# Nanobody design against a DUF995 domain-containing protein

Target, a DUF995 domain-containing protein from Gammaproteobacteria: MLTLNAKKSVYLTLAAAVTSAALLVSGAANANSAPSAQEISDAVSDHSYQGSMSEPNSGFNEYYAPDGTIHGKGYTGEWTTRAGEMCFAYGEGPTCYGVSLDGPSMVLRMDGEIKGSGMLIPGNTVK

Starting nanobody, with residues numbered sequentially along the chain: EVQLQASGGGFVQPGGSLRLSCAASGSFSDFDIVGWFRQAPGKEREFVSAILVNFLGISYYADSVKGRFTISRDNSKNTVYLQMNSLRAEDTATYYCAPAENLRSRSTLDYWGQGTQVTVSS

Here is the predicted structure of the unmutated complex.
Amino acid sequence: MLTLNAKKSVYLTLAAAVTSAALLVSGAANANSAPSAQEISDAVSDHSYQGSMSEPNSGFNEYYAPDGTIHGKGYTGEWTTRAGEMCFAYGEGPTCYGVSLDGPSMVLRMDGEIKGSGMLIPGNTVK
Amino acid sequence: EVQLQASGGGFVQPGGSLRLSCAASGSFSDFDIVGWFRQAPGKEREFVSAILVNFLGISYYADSVKGRFTISRDNSKNTVYLQMNSLRAEDTATYYCAPAENLRSRSTLDYWGQGTQVTVSS
Repeated sequence: MLTLNAKKSVYLTLAAAVTSAALLVSGAANANSAPSAQEISDAVSDHSYQGSMSEPNSGFNEYYAPDGTIHGKGYTGEWTTRAGEMCFAYGEGPTCYGVSLDGPSMVLRMDGEIKGSGMLIPGNTVK
Repeated sequence: EVQLQASGGGFVQPGGSLRLSCAASGSFSDFDIVGWFRQAPGKEREFVSAILVNFLGISYYADSVKGRFTISRDNSKNTVYLQMNSLRAEDTATYYCAPAENLRSRSTLDYWGQGTQVTVSS
């Protein structure tokens, strides 16, 4: 295990602290706070987002592929995440929205206003 | 079959404004994207602007119209609008609305509404 690189090779002491941190990650209180980029990515990757906007007849359905692409009926785009936000690009962009996750439910906000609300469904429901 | 009908064209002086309408005969639920396209005599039809009617209302513009044209929707009326400001002679064309396959793709004429003429001349 020892490397011949004498620099910092022995910060194996890192291992001693690792075990405690894993237990704290279950901080369920994060449900109402901004989720991490990884939490959003895990929730949306290989899922379809189906829901409605505030307007009548404004339903939507799009799939978020693991490679960062969006697949809709008759269109494509790219998705990315960052702390607290999901970003969407459909030729131009990106446009980023604040994300709230609650189980399979996802709400998208801009400037505190809900812009979309829907369910994350495993797999590609866009046909 | 849902059909799209463009209207609201006319004659206007340079620097003037017009608002075009694209009315659907039914619900937009059969579309995700509605686009505006234009064709001047002797030229190919070109993309002007598009809007996602089924998602967050994200809109897109050709570089030649950015900052002057605004696309919007009213899904309760099954209508998409193109507000055209600061019009120039180069904007003279027949304007069409149609379902778009992507943001810059043409659609078949089967989904195009009747075109509406916009003429910008002093």

All structures and binding changes described here were predicted by computation, and none was observed in an experiment.

## CDR1 and the base of CDR3

The first candidate carried D32->G in the binder's CDR1. The aspartate had hydrogen-bonded to the backbone of target K73 and rested against K73 and Y75. The candidate ranked far higher than the start and became the best design so far. Glycine only grazed those residues, but new contacts appeared elsewhere: binder D30 formed a salt bridge with target K73, binder Y60 hydrogen-bonded to the backbone of target E92, and binder E101 made a backbone-to-backbone hydrogen bond with target T76. Removing the side chain may have let the loops settle into a better fit.

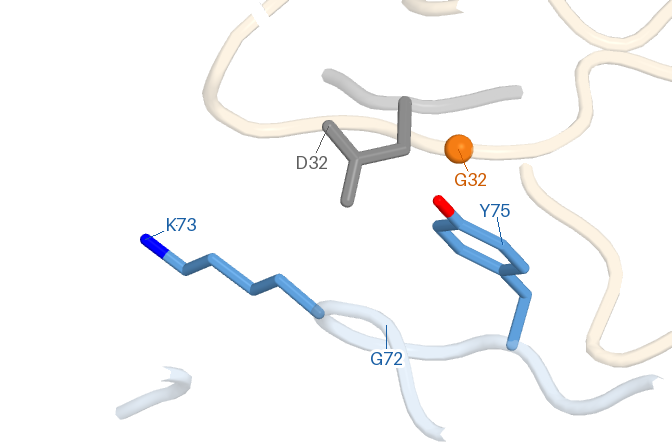
D32->G with target G72, K73 and Y75, showing the old side chain in gray, the new residue in orange and the target's residues in blue. The close-ups each come from a single predicted structure, whose polar contacts are dashed; the discussion ignores those that don't recur across predictions.

A100->G removed a methyl group in CDR3 that had lightly brushed target G74 and Y75. The ranking was essentially unchanged, and the swap was not kept. Glycine still skimmed G74, while binder R104 came to rest on target G91 and binder Y60 lost its bond to the target E92 backbone. The methyl group apparently contributed little.

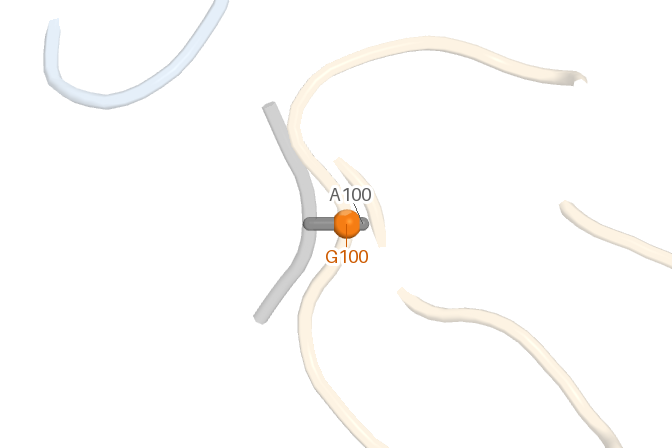
A100->G, with no target residue close enough to be drawn.

Back in CDR1, F31->V replaced a phenylalanine that had only marginal contact with target K73. This swap was expected to help, and it joined D32->G in the best design so far. Valine made no steady contact with the target. Binder R104 and Y60 changed just as they had in the neutral A100->G candidate, so the contacts did not explain the gain.

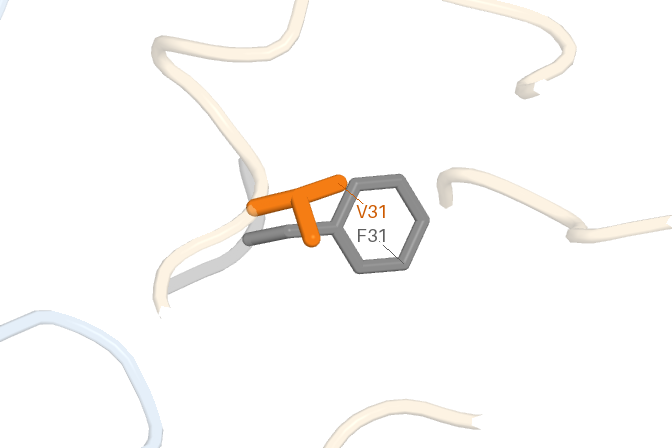
F31->V, with no target residue near enough to appear.

## CDR2 positions 54 and 55, and CDR3 position 102

N54->M + F55->M changed neighbors in CDR2. Binder N54 had sat at the fringe of target G59, F60 and Y75, while binder F55 lay against target Y49, M53, F60, E62, F88 and L108. The pair ranked lower and was dropped. M54 leaned on target G59, and M55 kept Y49, F60 and E62 but lost M53, F88 and L108. Binder N102 also came away from target G91. A flexible methionine may have covered this largely hydrophobic patch less well than a ring, though the two swaps could not be judged separately.

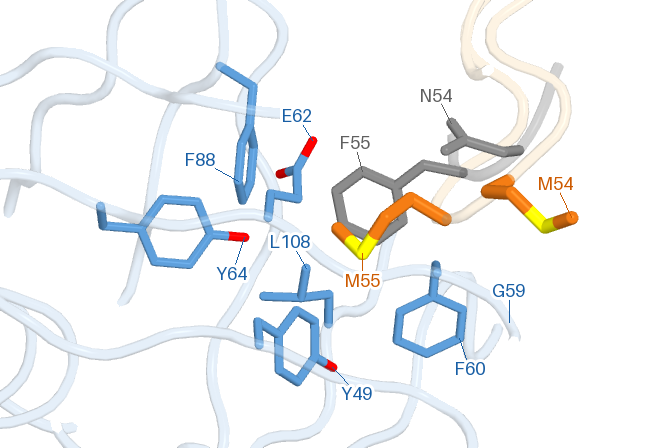
N54->M + F55->M, with target Y49, G59, F60, E62, Y64, F88 and L108.

In CDR3, N102->I replaced an asparagine that lay against target Y90 and G91. The candidate was expected to be a weaker binder. Isoleucine had no steady target contact, binder E101 lost its backbone bond to target T76, and binder R104 lost both its contact with target G91 and its salt bridge to E92. Binder Y60 gained contact with target Y90 and a hydrogen bond to its backbone, evidently without making up the difference. A branched, nonpolar side chain seemed to unsettle this stretch of CDR3.

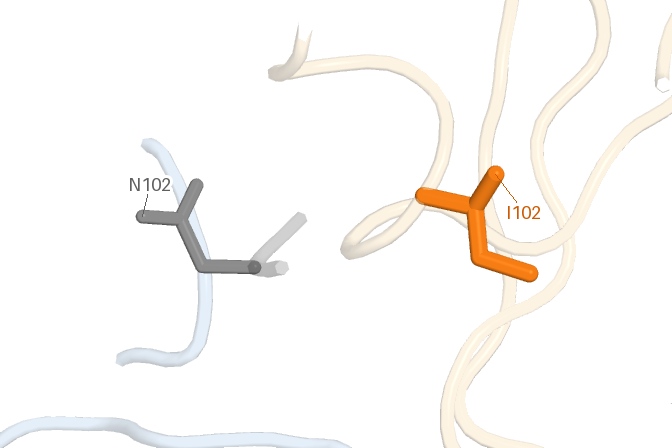
N102->I, with the old binder laid onto the new pose and no target residue close enough to be drawn.

N102->F put an aromatic ring in place of the same asparagine beside target Y90 and G91. It ranked far lower than the best design so far. The ring touched Y90 but not G91, and again the bond from binder E101 to target T76 and the contact of binder R104 with target G91 disappeared. Both hydrophobic replacements had thus cost a backbone bond, which suggested that this site favored a polar residue.

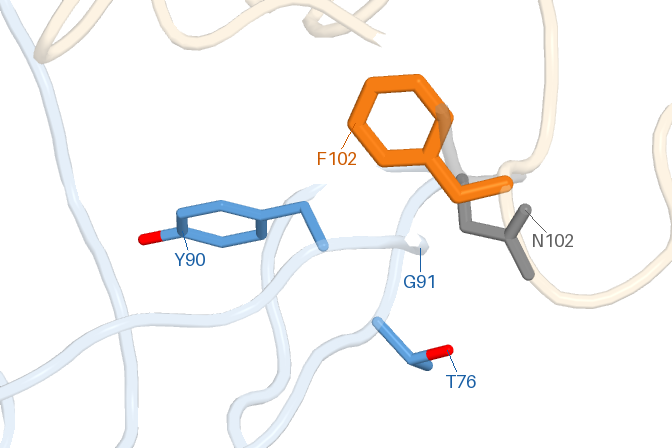
N102->F beside target T76, Y90 and G91.

N102->R offered target Y90 and G91 a long, charged side chain instead of the asparagine. It was expected to make little difference, and N102 stayed. Arginine kept both contacts and added a hydrogen bond to target T76 and a salt bridge to E78, although binder R104 left target G91. Since so large a residue was tolerated, polarity probably mattered more than size here. The added bonds brought no net gain, perhaps because exposed charges interact well with water too.

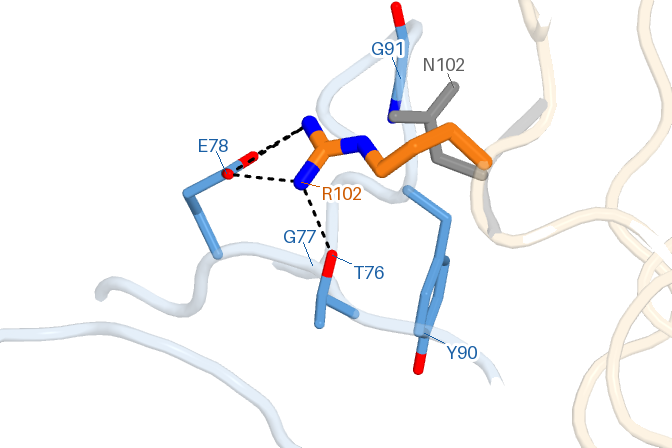
N102->R with target T76, G77, E78, Y90 and G91.

## Contacts on the target's strands and Y90 loop

L56->F enlarged a CDR2 leucine that nestled among target F88, Y97, L108 and K115. The swap was expected to hurt. Phenylalanine touched the same residues, so the contacts alone did not account for the loss. A rigid, flat ring may have fitted the space less comfortably than leucine.

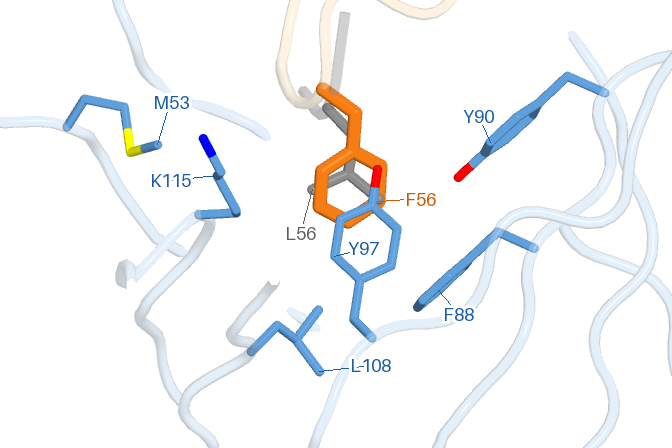
L56->F among target M53, F88, Y90, Y97, L108 and K115.

With L56->Y, a hydroxyl-bearing ring took the place of that leucine between target F88, Y97, L108 and K115. This candidate was expected to be a much weaker binder. Tyrosine kept Y97 and K115 but lost the hydrophobic F88 and L108, while binder N54 moved against target F60. The extra length and polar tip probably kept the ring from seating in the site.

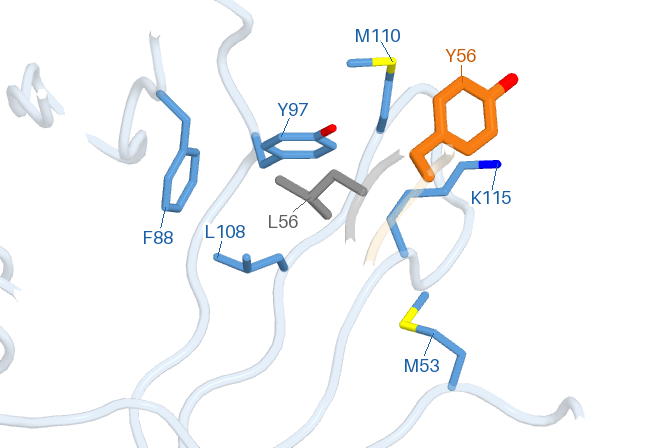
L56->Y with target M53, F88, Y97, L108, M110 and K115.

The next swap was L103->Y in CDR3, where the leucine lay on target Y90 and shared a backbone-to-backbone hydrogen bond with it. The candidate ranked lower. Tyrosine preserved both interactions and also reached target E92, but binder F55 lost touch with target L108. The larger residue may have nudged the binder enough to loosen CDR2, trading a hydrophobic contact for a less useful one.

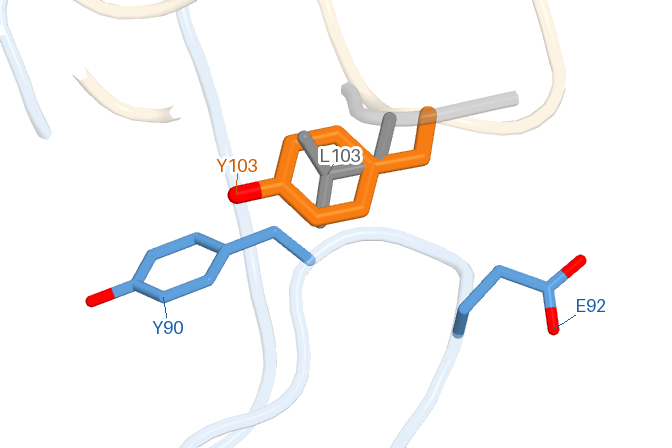
L103->Y next to target Y90 and E92.

F55->W enlarged the binder ring that covered target Y49, M53, F60, E62, F88 and L108. Weaker binding was expected for this candidate. Tryptophan retained most of the patch, giving up M53 and gaining Y90. With coverage so similar, the cause was unclear, though the wider ring may have matched the surface less closely.

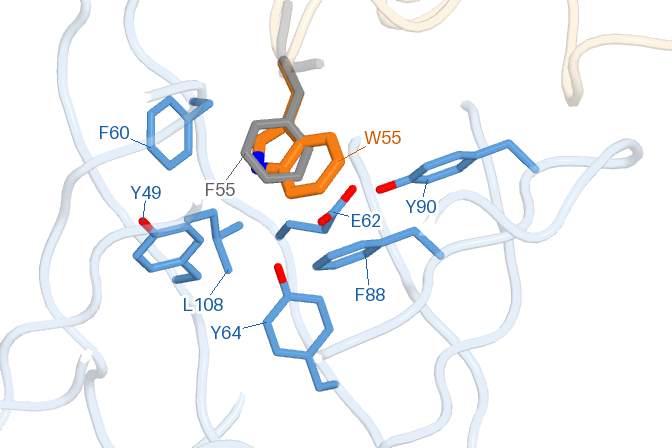
F55->W with target Y49, F60, E62, Y64, F88, Y90 and L108.

R104->F replaced a CDR3 arginine that lay along target G91 and E92, hydrogen-bonding to the backbone of G91 and forming a salt bridge with E92. The change was expected to hurt. Phenylalanine merely rested on G91. A ring could supply neither the hydrogen bond nor the positive charge, which probably explained the loss beside this acidic loop.

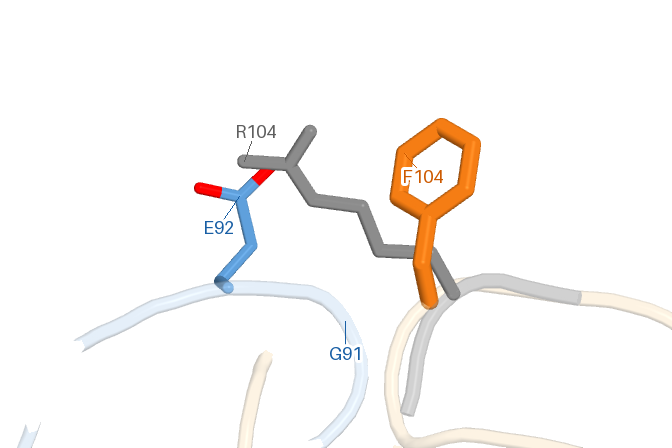
R104->F beside target G91 and E92.

## CDR2 and position 100

N54->R + F55->L altered both the binder asparagine at the edge of target G59, F60 and Y75 and the phenylalanine spanning Y49, M53, F60, E62, F88 and L108. The combination ranked far lower. R54 hydrogen-bonded to the backbone of target N57, but L55 reached only F60 and E62. Lost hydrophobic coverage was a plausible cause, although this candidate alone could not apportion it.

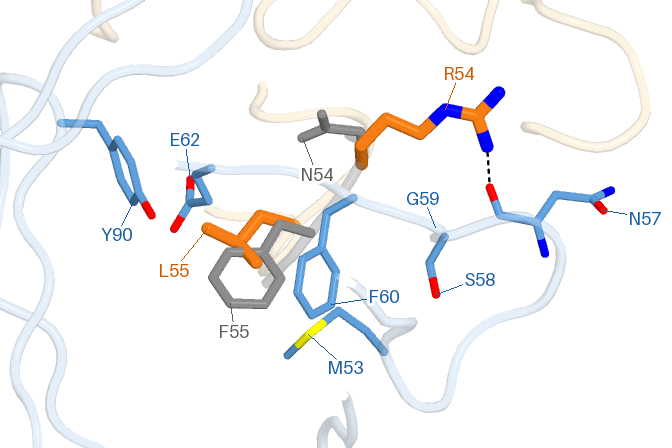
N54->R + F55->L, with target M53, N57, S58, G59, F60, E62 and Y90.

N54->G, made alone, removed the side chain that had brushed target G59, F60 and Y75. It ranked below the best design so far. Glycine stayed faintly in touch with G59 and F60. So small a change in contacts hardly explained the result, and the asparagine may instead have helped to shape the CDR2 turn.

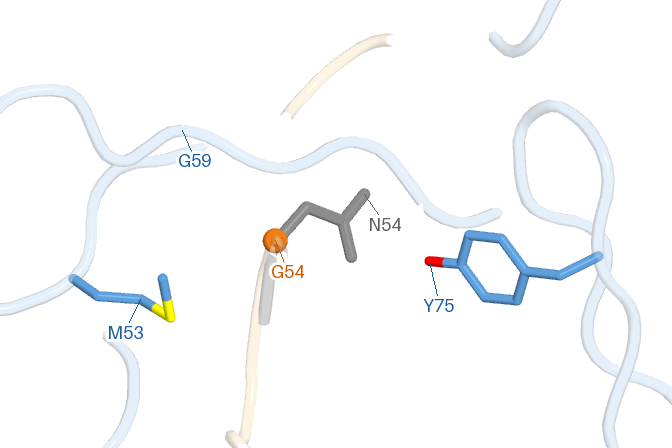
N54->G near target M53, G59 and Y75.

F55->L was also tried alone, replacing the binder ring that lay on target Y49, M53, F60, E62, F88 and L108. This candidate was expected to be a weaker binder. Leucine again reached only F60 and E62, and binder I58 lost contact with target T95. With both smaller and larger residues ranking lower, phenylalanine appeared to be the closest fit. The drop was milder than for N54->R + F55->L, suggesting that the arginine had carried a cost of its own.

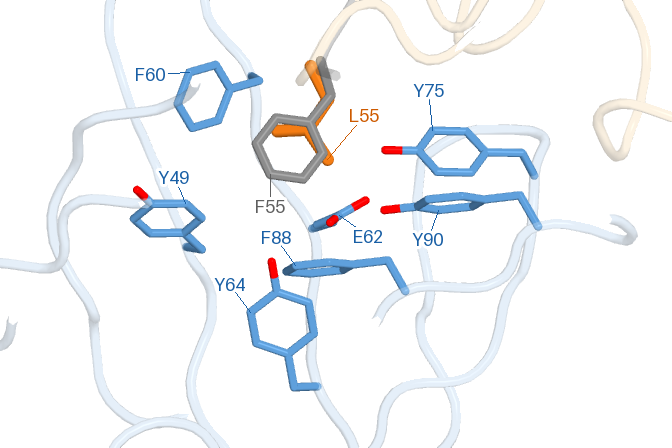
F55->L with target Y49, F60, E62, Y64, Y75, F88 and Y90.

L56->W placed the largest aromatic side chain where the binder's leucine met target F88, Y97, L108 and K115. It was expected to hurt badly. The binder's pose shifted, and tryptophan left F88 and Y97 to lie against target Y49, M53, F60, L108, K115 and G116. Every ring tried at position 56 had ranked below leucine, the larger ones by the most, which pointed to limited room.

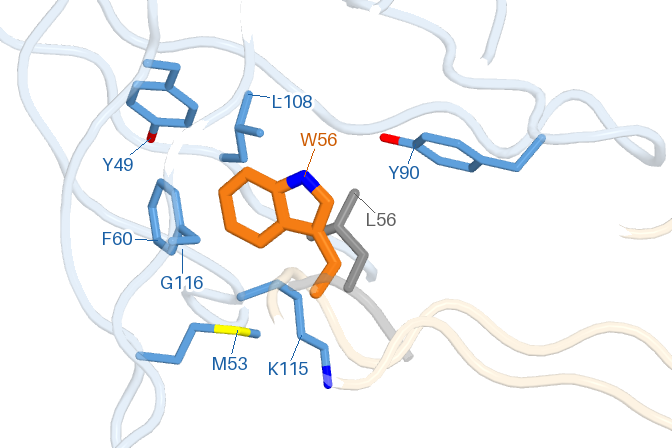
L56->W with target Y49, M53, F60, Y90, L108, K115 and G116.

L52->V + A100->L shortened a CDR2 leucine that rested on target Y75 and Y90 and enlarged the CDR3 alanine that skimmed G74 and Y75. The candidate ranked far higher, and both swaps were kept. V52 touched only Y90, and L100 still made just glancing contact with G74 and Y75. Elsewhere, binder L56 gained target M53, binder L103 gained target G91, and binder Y60 hydrogen-bonded to the target Y90 backbone. Binder F55 lost target L108, binder L56 lost target F88, and binder R104 gave up its salt bridge to target E92. Shifting bulk between the loops may have reseated them, but the contacts gave no clear explanation, and neither swap could be credited alone.

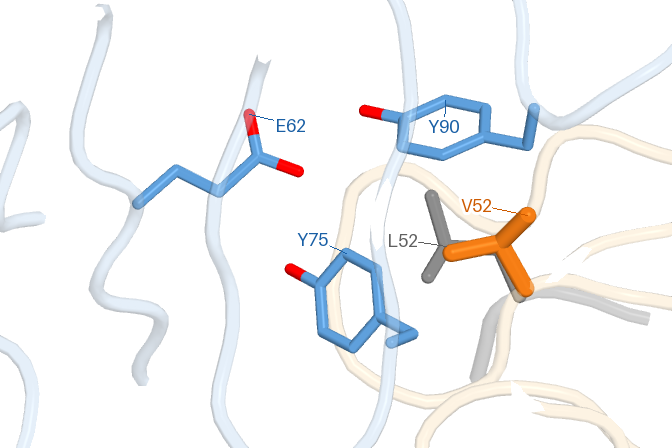
L52->V with target E62, Y75 and Y90.

## What the target wants from a binder

The best design overall carried F31->V + D32->G + L52->V + A100->L. It ranked far higher than the start, and its interface was predicted with confidence.

Final sequence: EVQLQASGGGFVQPGGSLRLSCAASGSFSDVGIVGWFRQAPGKEREFVSAIVVNFLGISYYADSVKGRFTISRDNSKNTVYLQMNSLRAEDTATYYCAPLENLRSRSTLDYWGQGTQVTVSS

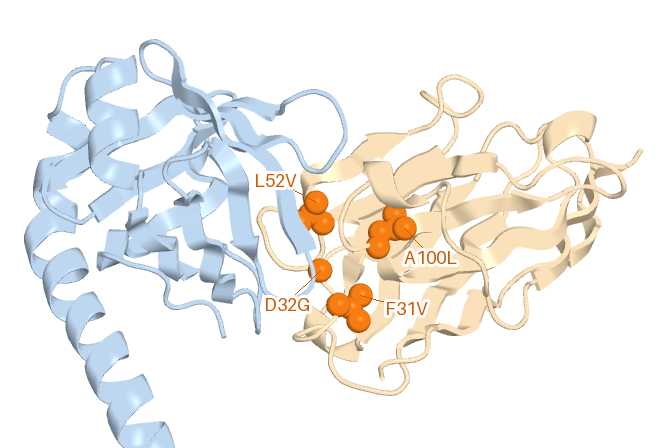
The whole final complex, with the target in pale blue, the binder in pale orange and the side chains that differ from the start as orange spheres.

The predictions favored a closely fitted hydrophobic CDR2. Binder position 55 did best as phenylalanine, covering target Y49, F60, E62 and F88, and position 56 as leucine, against target M53, Y97 and K115. Binder V52 and I58 added contact with target Y90, and binder I33 with target Y75. Asparagine was preferred at binder position 54 despite its slight contact.

In CDR3, the predictions favored backbone pairing supported by polar side chains. Binder E101 and L103 bonded backbone to backbone with target T76 and Y90, respectively, and binder N102 also hydrogen-bonded to T76. Binder R104 and R106 formed salt bridges with target E78 and E92, respectively. Outside CDR3, binder D30 paired with target K73 and framework R73 with target E55, though these binder positions were never varied.

The predicted gains came from smaller residues at binder positions 31 and 32, and from valine at 52 together with leucine at 100. The predictions argued against rings at 56, tyrosine at 103, nonpolar residues at 102, phenylalanine at 104, and either shrinking or enlarging F55.